The target was thioredoxin from Eubacteriales.

Target sequence: MAELKITKNNFEAEVVRSELPVLLDFWAPWCAPCRMLSPVVEQIAGEYEGKAKVGKVNVDEEQELAAAFGVSSIPMVVVVKAGKVQAASVGFQPKAQLAAMLEKEI

Starting binder sequence: GSEEFRRAFEEIKEETLEELRERGASRADLEEFVELFRMYAEYYLEYYESDLEEYRRELREYAEASIELLREEGYIR

Structure prediction before any mutation:
């Protein structure tokens, strides 16, 4: 419920112009570690509702967005605030580490 | 020790599978949950020295989030 599907069509409104920090999860269906991370990202979306936004970017569907963020390896998590990338992590990370990245921008 | 952690893993796994079955999960969804849950549990222990109760809590929260994602995506009721 709290997670947003981010595409080229809503990226400007939901991410660039967001008044809240946004955590982006770059993933693909064929990526098992990405699928393992998805429930962790869901936990974060629930815990930070109203304080941050959480969005998922399917790199198979959104190749231009992935390229714009320099995504070369997935899963990749990026925190955006005020239209600028503040932090990024590549590879699976536990909830505490991802939440800490987001907390720095709240 | 490690037997307590293994039992906690199996208990939460089976409870989650029962709920997923009751909600109409396909065999493929059940198998994927088991694979990802096992990967998560192993990875969690590698990164965290948790007592048994923290481990139980973390695994239950992960399982609950897994159920919610499947529901949101339309794979289960």
């Amino acid at each position: 419920m709290a997670e947003l599907k981010i595409t080229k069509n809503n990226f400007e409104a939901e991410v660039v112009r967001s008044e809240l920090p946004v955590l982006l999860d770059f993933w693909a269906p064929w990526c098992a570690p990405c699928r393992m991370l998805s429930p962790v990202v869901e936990q974060i979306a629930g815990e930070y509702e109203g304080k941050a936004k959480v969005g998922k970017v399917n790199v198979d569907e959104e190749q231009e967005l992935a390229a714009a963020f320099g995504v070369s390896s997935i899963p990749m998590v990026v925190v955006v605030k005020a239209g600028k990338v503040q932090a990024a992590s590549v590879g699976f990370q536990p909830k505490a580490q991802l939440a800490a990245m987001l907390e720095k921008e709240i | 020790g490690s037997e307590e952690f293994r039992r906690a893993f199996e208990e939460i796994k089976e409870e989650t599978l029962e709920e997923l079955r009751e909600r109409g999960a396909s065999r493929a969804d059940l198998e994927e949950f088991v694979e990802l849950f096992r990967m998560y549990a192993e990875y969690y222990l590698e990164y965290y020295e948790s007592d048994l109760e923290e481990y139980r809590r973390e695994l239950r929260e992960y399982a609950e989030a897994s159920i919610e994602l499947l529901r949101e995506e339309g794979y289960i009721r």

All structures were computed rather than measured, and every statement about binding rests on a predicted score for the interface.

## Round 1

The binder edit Leu36→Ala ranked far worse than the starting design, which remained the incumbent, or best design so far. Leu36, in helix 2, had rested against target Arg35 and Met36, and the variant could not be placed confidently. Shortening the side chain to a methyl group probably removed important nonpolar contact.

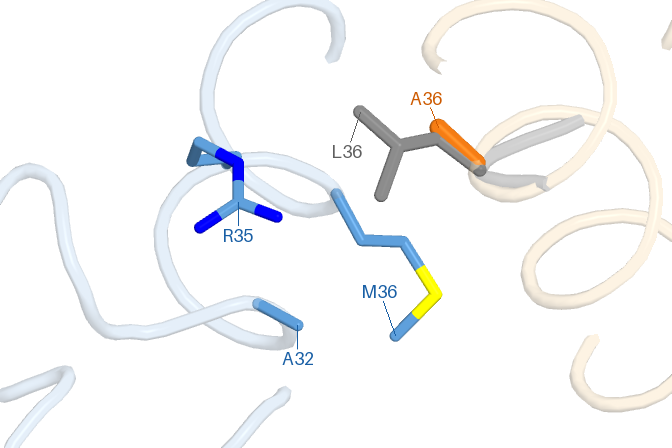
Leu36→Ala laid onto the earlier pose near target Ala32, Arg35 and Met36, with the old side chain gray, the new one orange and target residues blue. Here and below, any dashes link polar atoms that lie close in one sampled model; some don't hold up in repeat predictions, and the text doesn't count them.

## Round 2

Met39→Ser/Tyr47→Arg/Glu72→Arg scored below the incumbent and was discarded. Binder Met39 had touched target Met36, Tyr47 had lacked a steady partner, and Glu72 had lain near target Glu3 and Glu42. No reliable pose emerged. Losing methionine's nonpolar bulk may have mattered, but the edits were not separated.

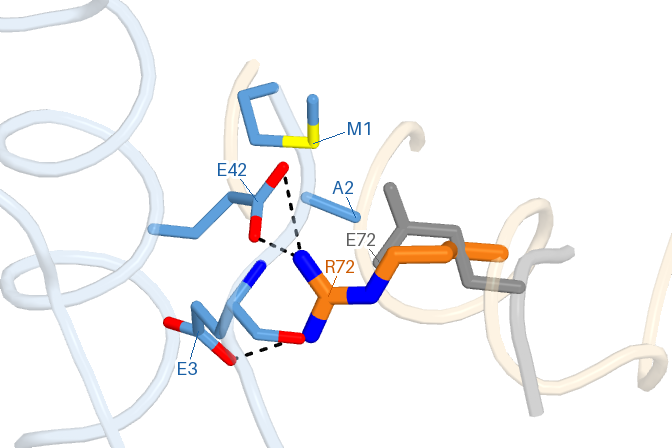
Glu72→Arg with target Met1, Ala2, Glu3 and Glu42.

## Round 3

With Tyr47→Phe/Glu68→Arg, predicted affinity rose, and both edits were kept. In helix 3, Glu68 had placed a negative charge near target Glu42, whereas arginine lay against that residue and formed a salt bridge. Binder position 47 made no steady contact before or after. Turning repulsion into attraction was the likelier cause, though neither edit was tested alone.

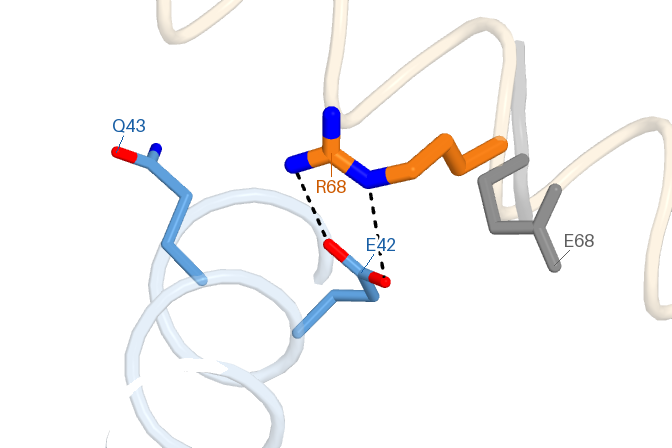
Glu68→Arg with target Glu42 and Gln43.

## Round 4

Tyr62→Phe/Arg68→Asp had a strongly negative predicted effect and was rejected. Binder Tyr62 had hydrogen-bonded to the backbone of target Met36 and contacted Pro39 and Val40. Phenylalanine lacks the hydroxyl for that bond, while aspartate restored a negative charge where Arg68 had paired with target Glu42. Either could explain the absence of a dependable pose.

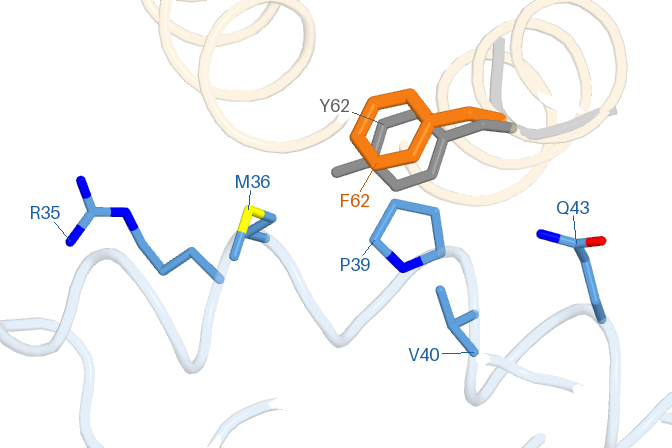
Tyr62→Phe laid onto the earlier pose near target Arg35, Met36, Pro39, Val40 and Gln43.

## Round 5

Glu61→His scored far below the incumbent, which was retained. The helix 3 glutamate had formed a salt bridge with target Lys95, but histidine only grazed target Gln43. Elsewhere, binder Tyr40 gained contact with target Val40, and Arg68 stopped packing against target Glu42. The lost charge pair was the most plausible cause.

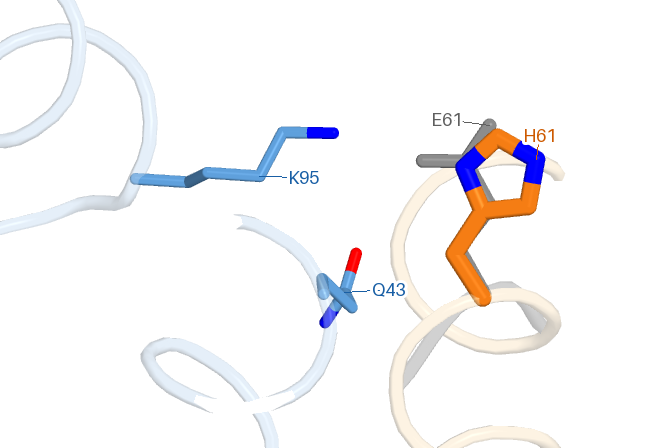
Glu61→His with target Gln43 and Lys95.

## Round 6

Leu36→Asn was predicted to diminish binding greatly and was dropped. The contacts with target Arg35 and Met36 gave way to an uncertain placement. Asparagine is close to leucine in size but polar, so this result and round 1 suggested that the site needed both bulk and nonpolar character.

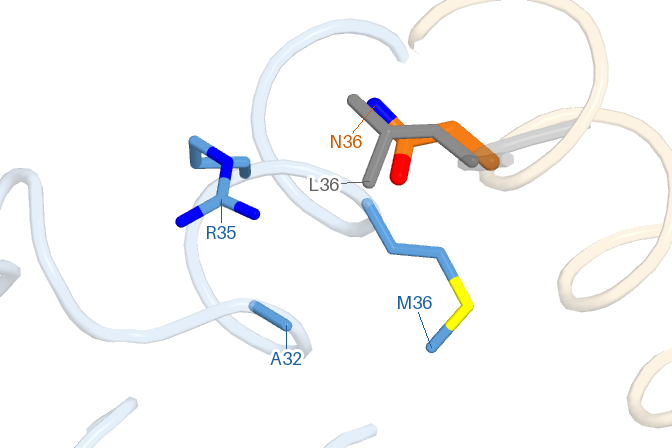
Leu36→Asn with target Ala32, Arg35 and Met36.

## Round 7

Tyr44→Met ranked far better and became the incumbent. The helix 2 tyrosine had made no consistent contact, whereas methionine settled against Pro94 in a target loop. Binder Tyr48 gave up its own contact with Pro94, and Arg68 lost its packing against target Glu42. A flexible, nonpolar side chain apparently covered the proline ring better than the earlier arrangement had.

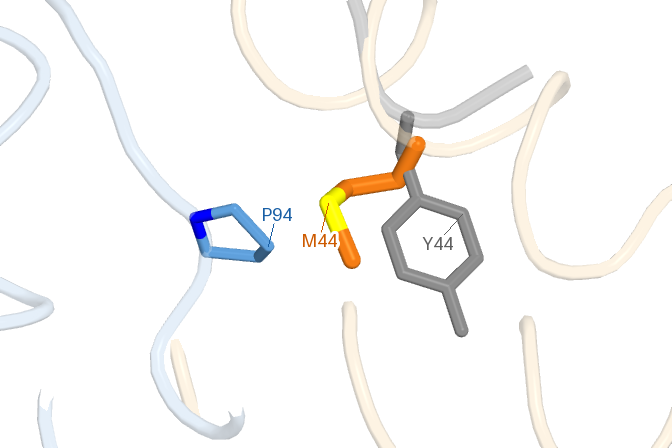
Tyr44→Met with target Pro94.

## Round 8

Predicted affinity fell sharply with Glu32→Gln, and the incumbent stood. Glu32, in helix 2, had lain along target Arg35 and formed a salt bridge with it. Glutamine scarcely reached that arginine, and binder Ala65 lost contact with target Glu42. Because glutamine preserves the shape but not the charge, the charge appeared to be essential.

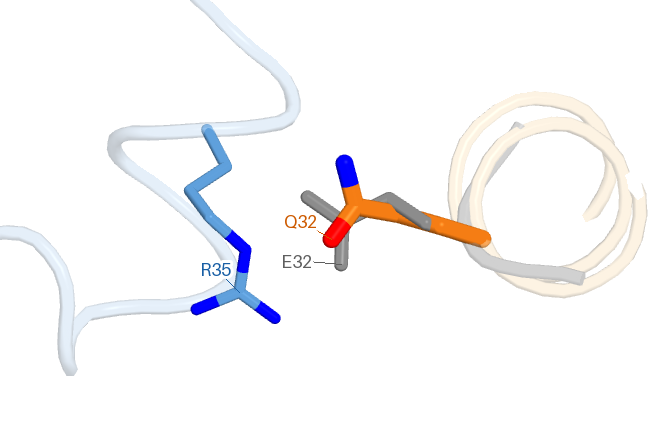
Glu32→Gln with target Arg35.

## Round 9

Leu36→Thr/Ala65→Val ranked far worse and was not kept. Thr36 still touched target Arg35 and Met36, and Val65 retained alanine's contacts with target Pro39, Glu42 and Gln43. Binder Glu35 even gained a salt bridge to target Arg35, while Met39 and Tyr43 reached target Pro33 and Pro94, respectively. The contacts did not explain the decline, although both new side chains are β-branched and tend to suit helices less well.

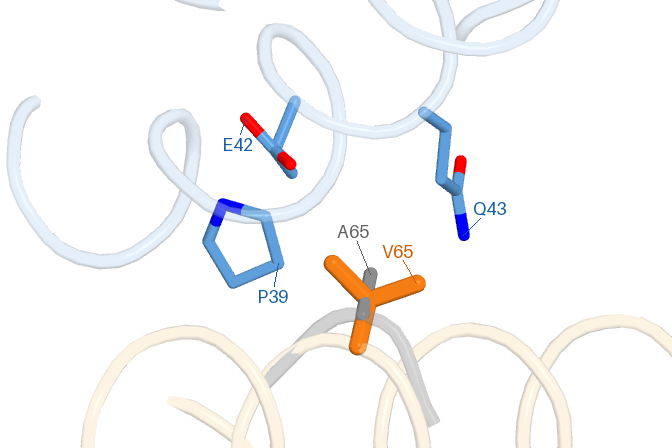
Ala65→Val with target Pro39, Glu42 and Gln43.

## Round 10

Leu45→Ala/Leu69→Ile/Glu72→Arg was predicted to boost binding, and all three edits were carried forward. In helix 3, Arg72 replaced a like-charge approach to target Glu3 and Glu42 with salt bridges to both. Ile69 kept leucine's contacts with target Ser38, Pro39 and Glu42, position 45 still had no steady partner, and binder Tyr43 gained contact with target Pro94. The charge reversal was a plausible but unisolated cause, and hinted that the other edits had been responsible in round 2.

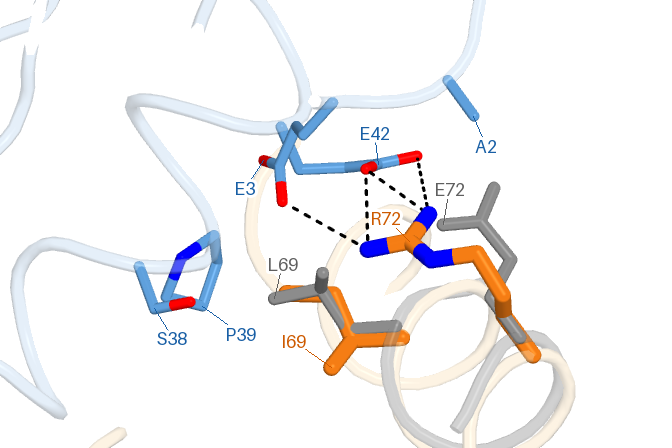
Leu69→Ile/Glu72→Arg with target Ala2, Glu3, Ser38, Pro39 and Glu42.

## Round 11

Met39→Val/Tyr43→Val/Ile69→Asn scored far below the incumbent and was discarded. Binder Met39 had covered target Met36, Tyr43 had covered Phe92 and Pro94, and Ile69 had covered Ser38, Pro39 and Glu42. The variant had no trustworthy pose. Two shorter side chains and one polar replacement probably weakened packing, in unknown proportions.

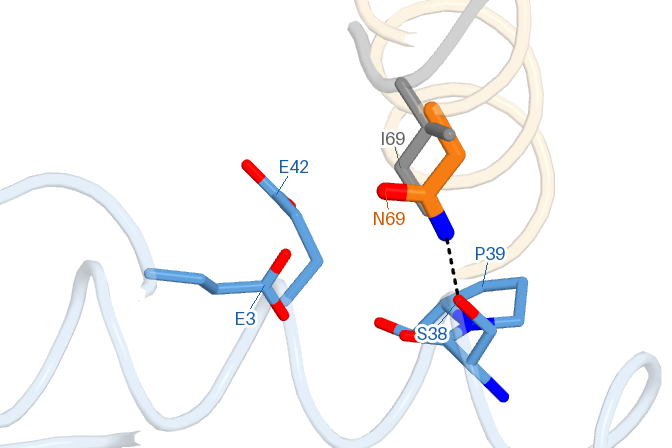
Ile69→Asn with target Glu3, Ser38, Pro39 and Glu42.

## Round 12

The predicted effect of Ala65→Thr was negative, leaving the incumbent unchanged. Threonine kept the contacts with target Pro39, Glu42 and Gln43 and added a hydrogen bond to Gln43. Binder Glu61 also reached target Gln43, but Ile69 lost target Ser38. A larger, branched residue may have nudged helix 3 out of position, which would also fit the valine in round 9.

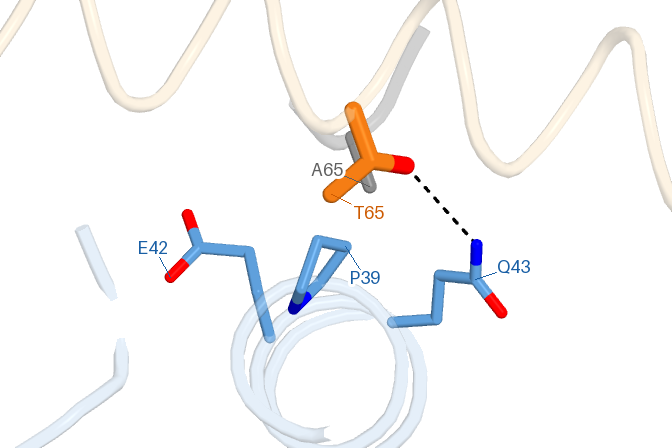
Ala65→Thr with target Pro39, Glu42 and Gln43.

## Round 13

Phe5→Tyr/Tyr43→Phe/Glu49→Ala/Glu54→Val scored above the incumbent and replaced it. Phe43, like tyrosine, lay against target Phe92 and Pro94, and binder Phe47 gained contact with target Gln97. Binder positions 5, 49 and 54 made no steady contact in either design. Removing a hydroxyl may have suited this nonpolar patch, but no single edit could be credited.

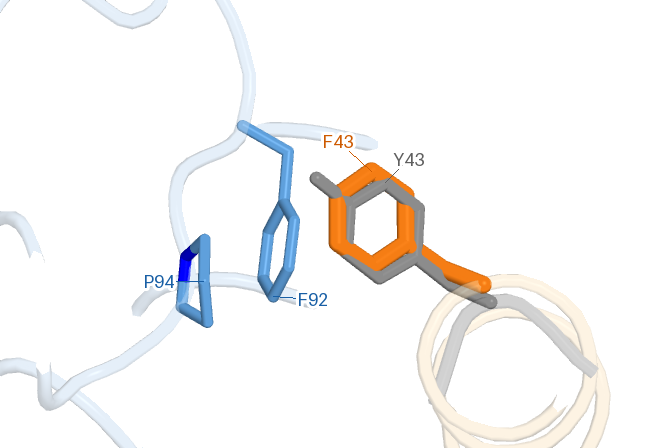
Tyr43→Phe with target Phe92 and Pro94.

## Round 14

Glu32→Arg/Arg72→Gln caused a large fall in predicted affinity and was rejected. Binder Arg32 faced target Arg35 with a like charge instead of forming a salt bridge. Gln72 touched target Met1 but lost the bridges to Glu3 and Glu42, and binder Ala65 lost contact with target Glu42. Both edits removed charge pairs, so both may have contributed.

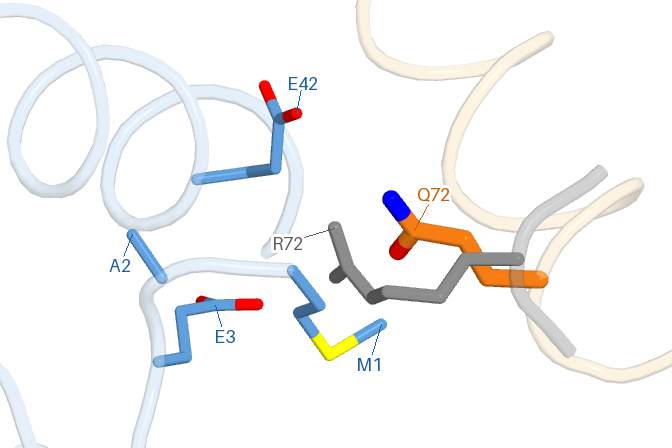
Arg72→Gln with target Met1, Ala2, Glu3 and Glu42.

## Round 15

Leu36→Tyr/Glu61→Phe ranked far worse, and the incumbent was kept. The binding mode became uncertain. Tyrosine may have been too bulky for leucine's place against target Arg35 and Met36. Phenylalanine removed a negative charge near target Glu47, but also the one that had paired with Lys95, a loss that round 5 had suggested was costly.

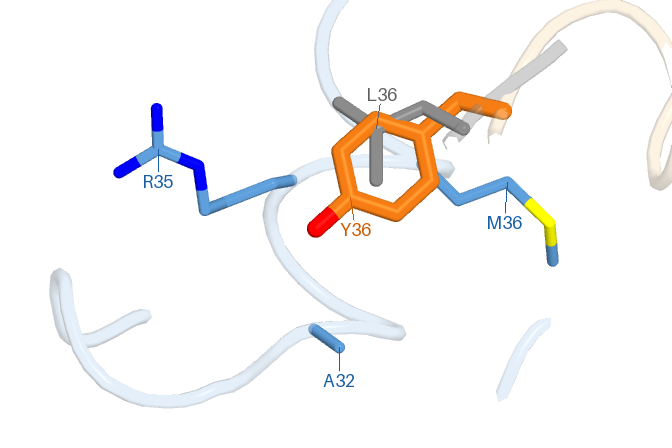
Leu36→Tyr with target Ala32, Arg35 and Met36.

## Round 16

Tyr40→Asp/Glu61→Ser/Tyr62→Phe/Arg68→Gln was predicted to diminish binding greatly and was not adopted. No confident placement was found. Aspartate put a charge where binder Tyr40 had covered target Met36 and Phe92. The other edits removed the groups that had formed salt bridges with target Lys95 and Glu42 and the hydrogen bond to the Met36 backbone. Their individual costs could not be resolved.

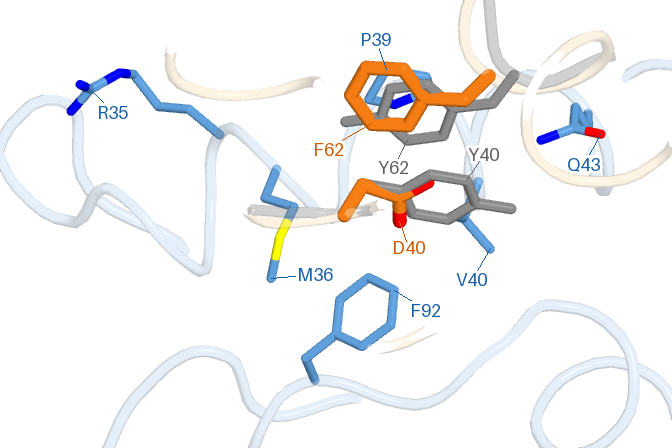
Tyr62→Phe/Tyr40→Asp laid onto the earlier pose near target Arg35, Met36, Pro39, Val40, Gln43 and Phe92.

## Final design

The round 13 design, carrying the edits of rounds 3, 7, 10 and 13, was the best overall. It ranked far better than the start, and its interface was predicted with confidence.

Final binder sequence: GSEEYRRAFEEIKEETLEELRERGASRADLEEFVELFRMYAEFMAEFYASDLEVYRRELREYAEASIRILRREGYIR

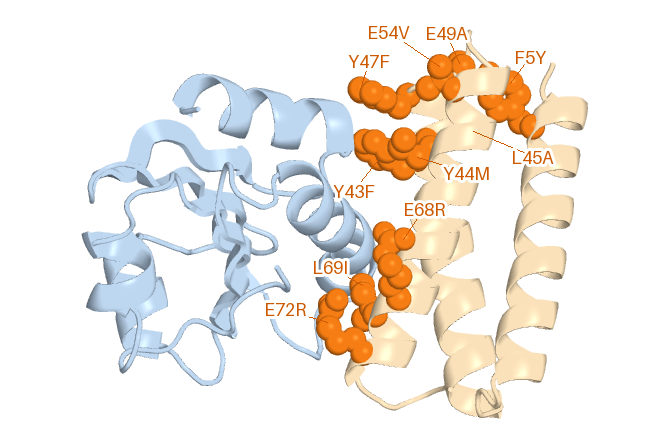
The final complex, with the target pale blue, the binder pale orange and side chains that differ from the start as orange spheres.

The predictions favored a nonpolar core bordered by complementary charges. In binder helix 2, Leu36, Met39 and Tyr40 surrounded target Met36, while Phe43, Met44 and Phe47 covered Pro94 and nearby Phe92 or Gln97. In helix 3, Tyr62, a small Ala65 and an aliphatic Ile69 lay over target Pro39, with the tyrosine also bonding to the Met36 backbone. Acidic residues were favored at binder positions 32 and 61, opposite target Arg35 and Lys95, and arginines at 68 and 72, opposite the acidic patch of Glu42 and Glu3.

Single edits gave the clearest support for Glu32, Leu36, Met44, Glu61 and Ala65, while the other preferences rested on combined edits. The predictions disfavored removing or reversing the paired charges, making core residues smaller or polar, and enlarging Ala65, even when this added a hydrogen bond.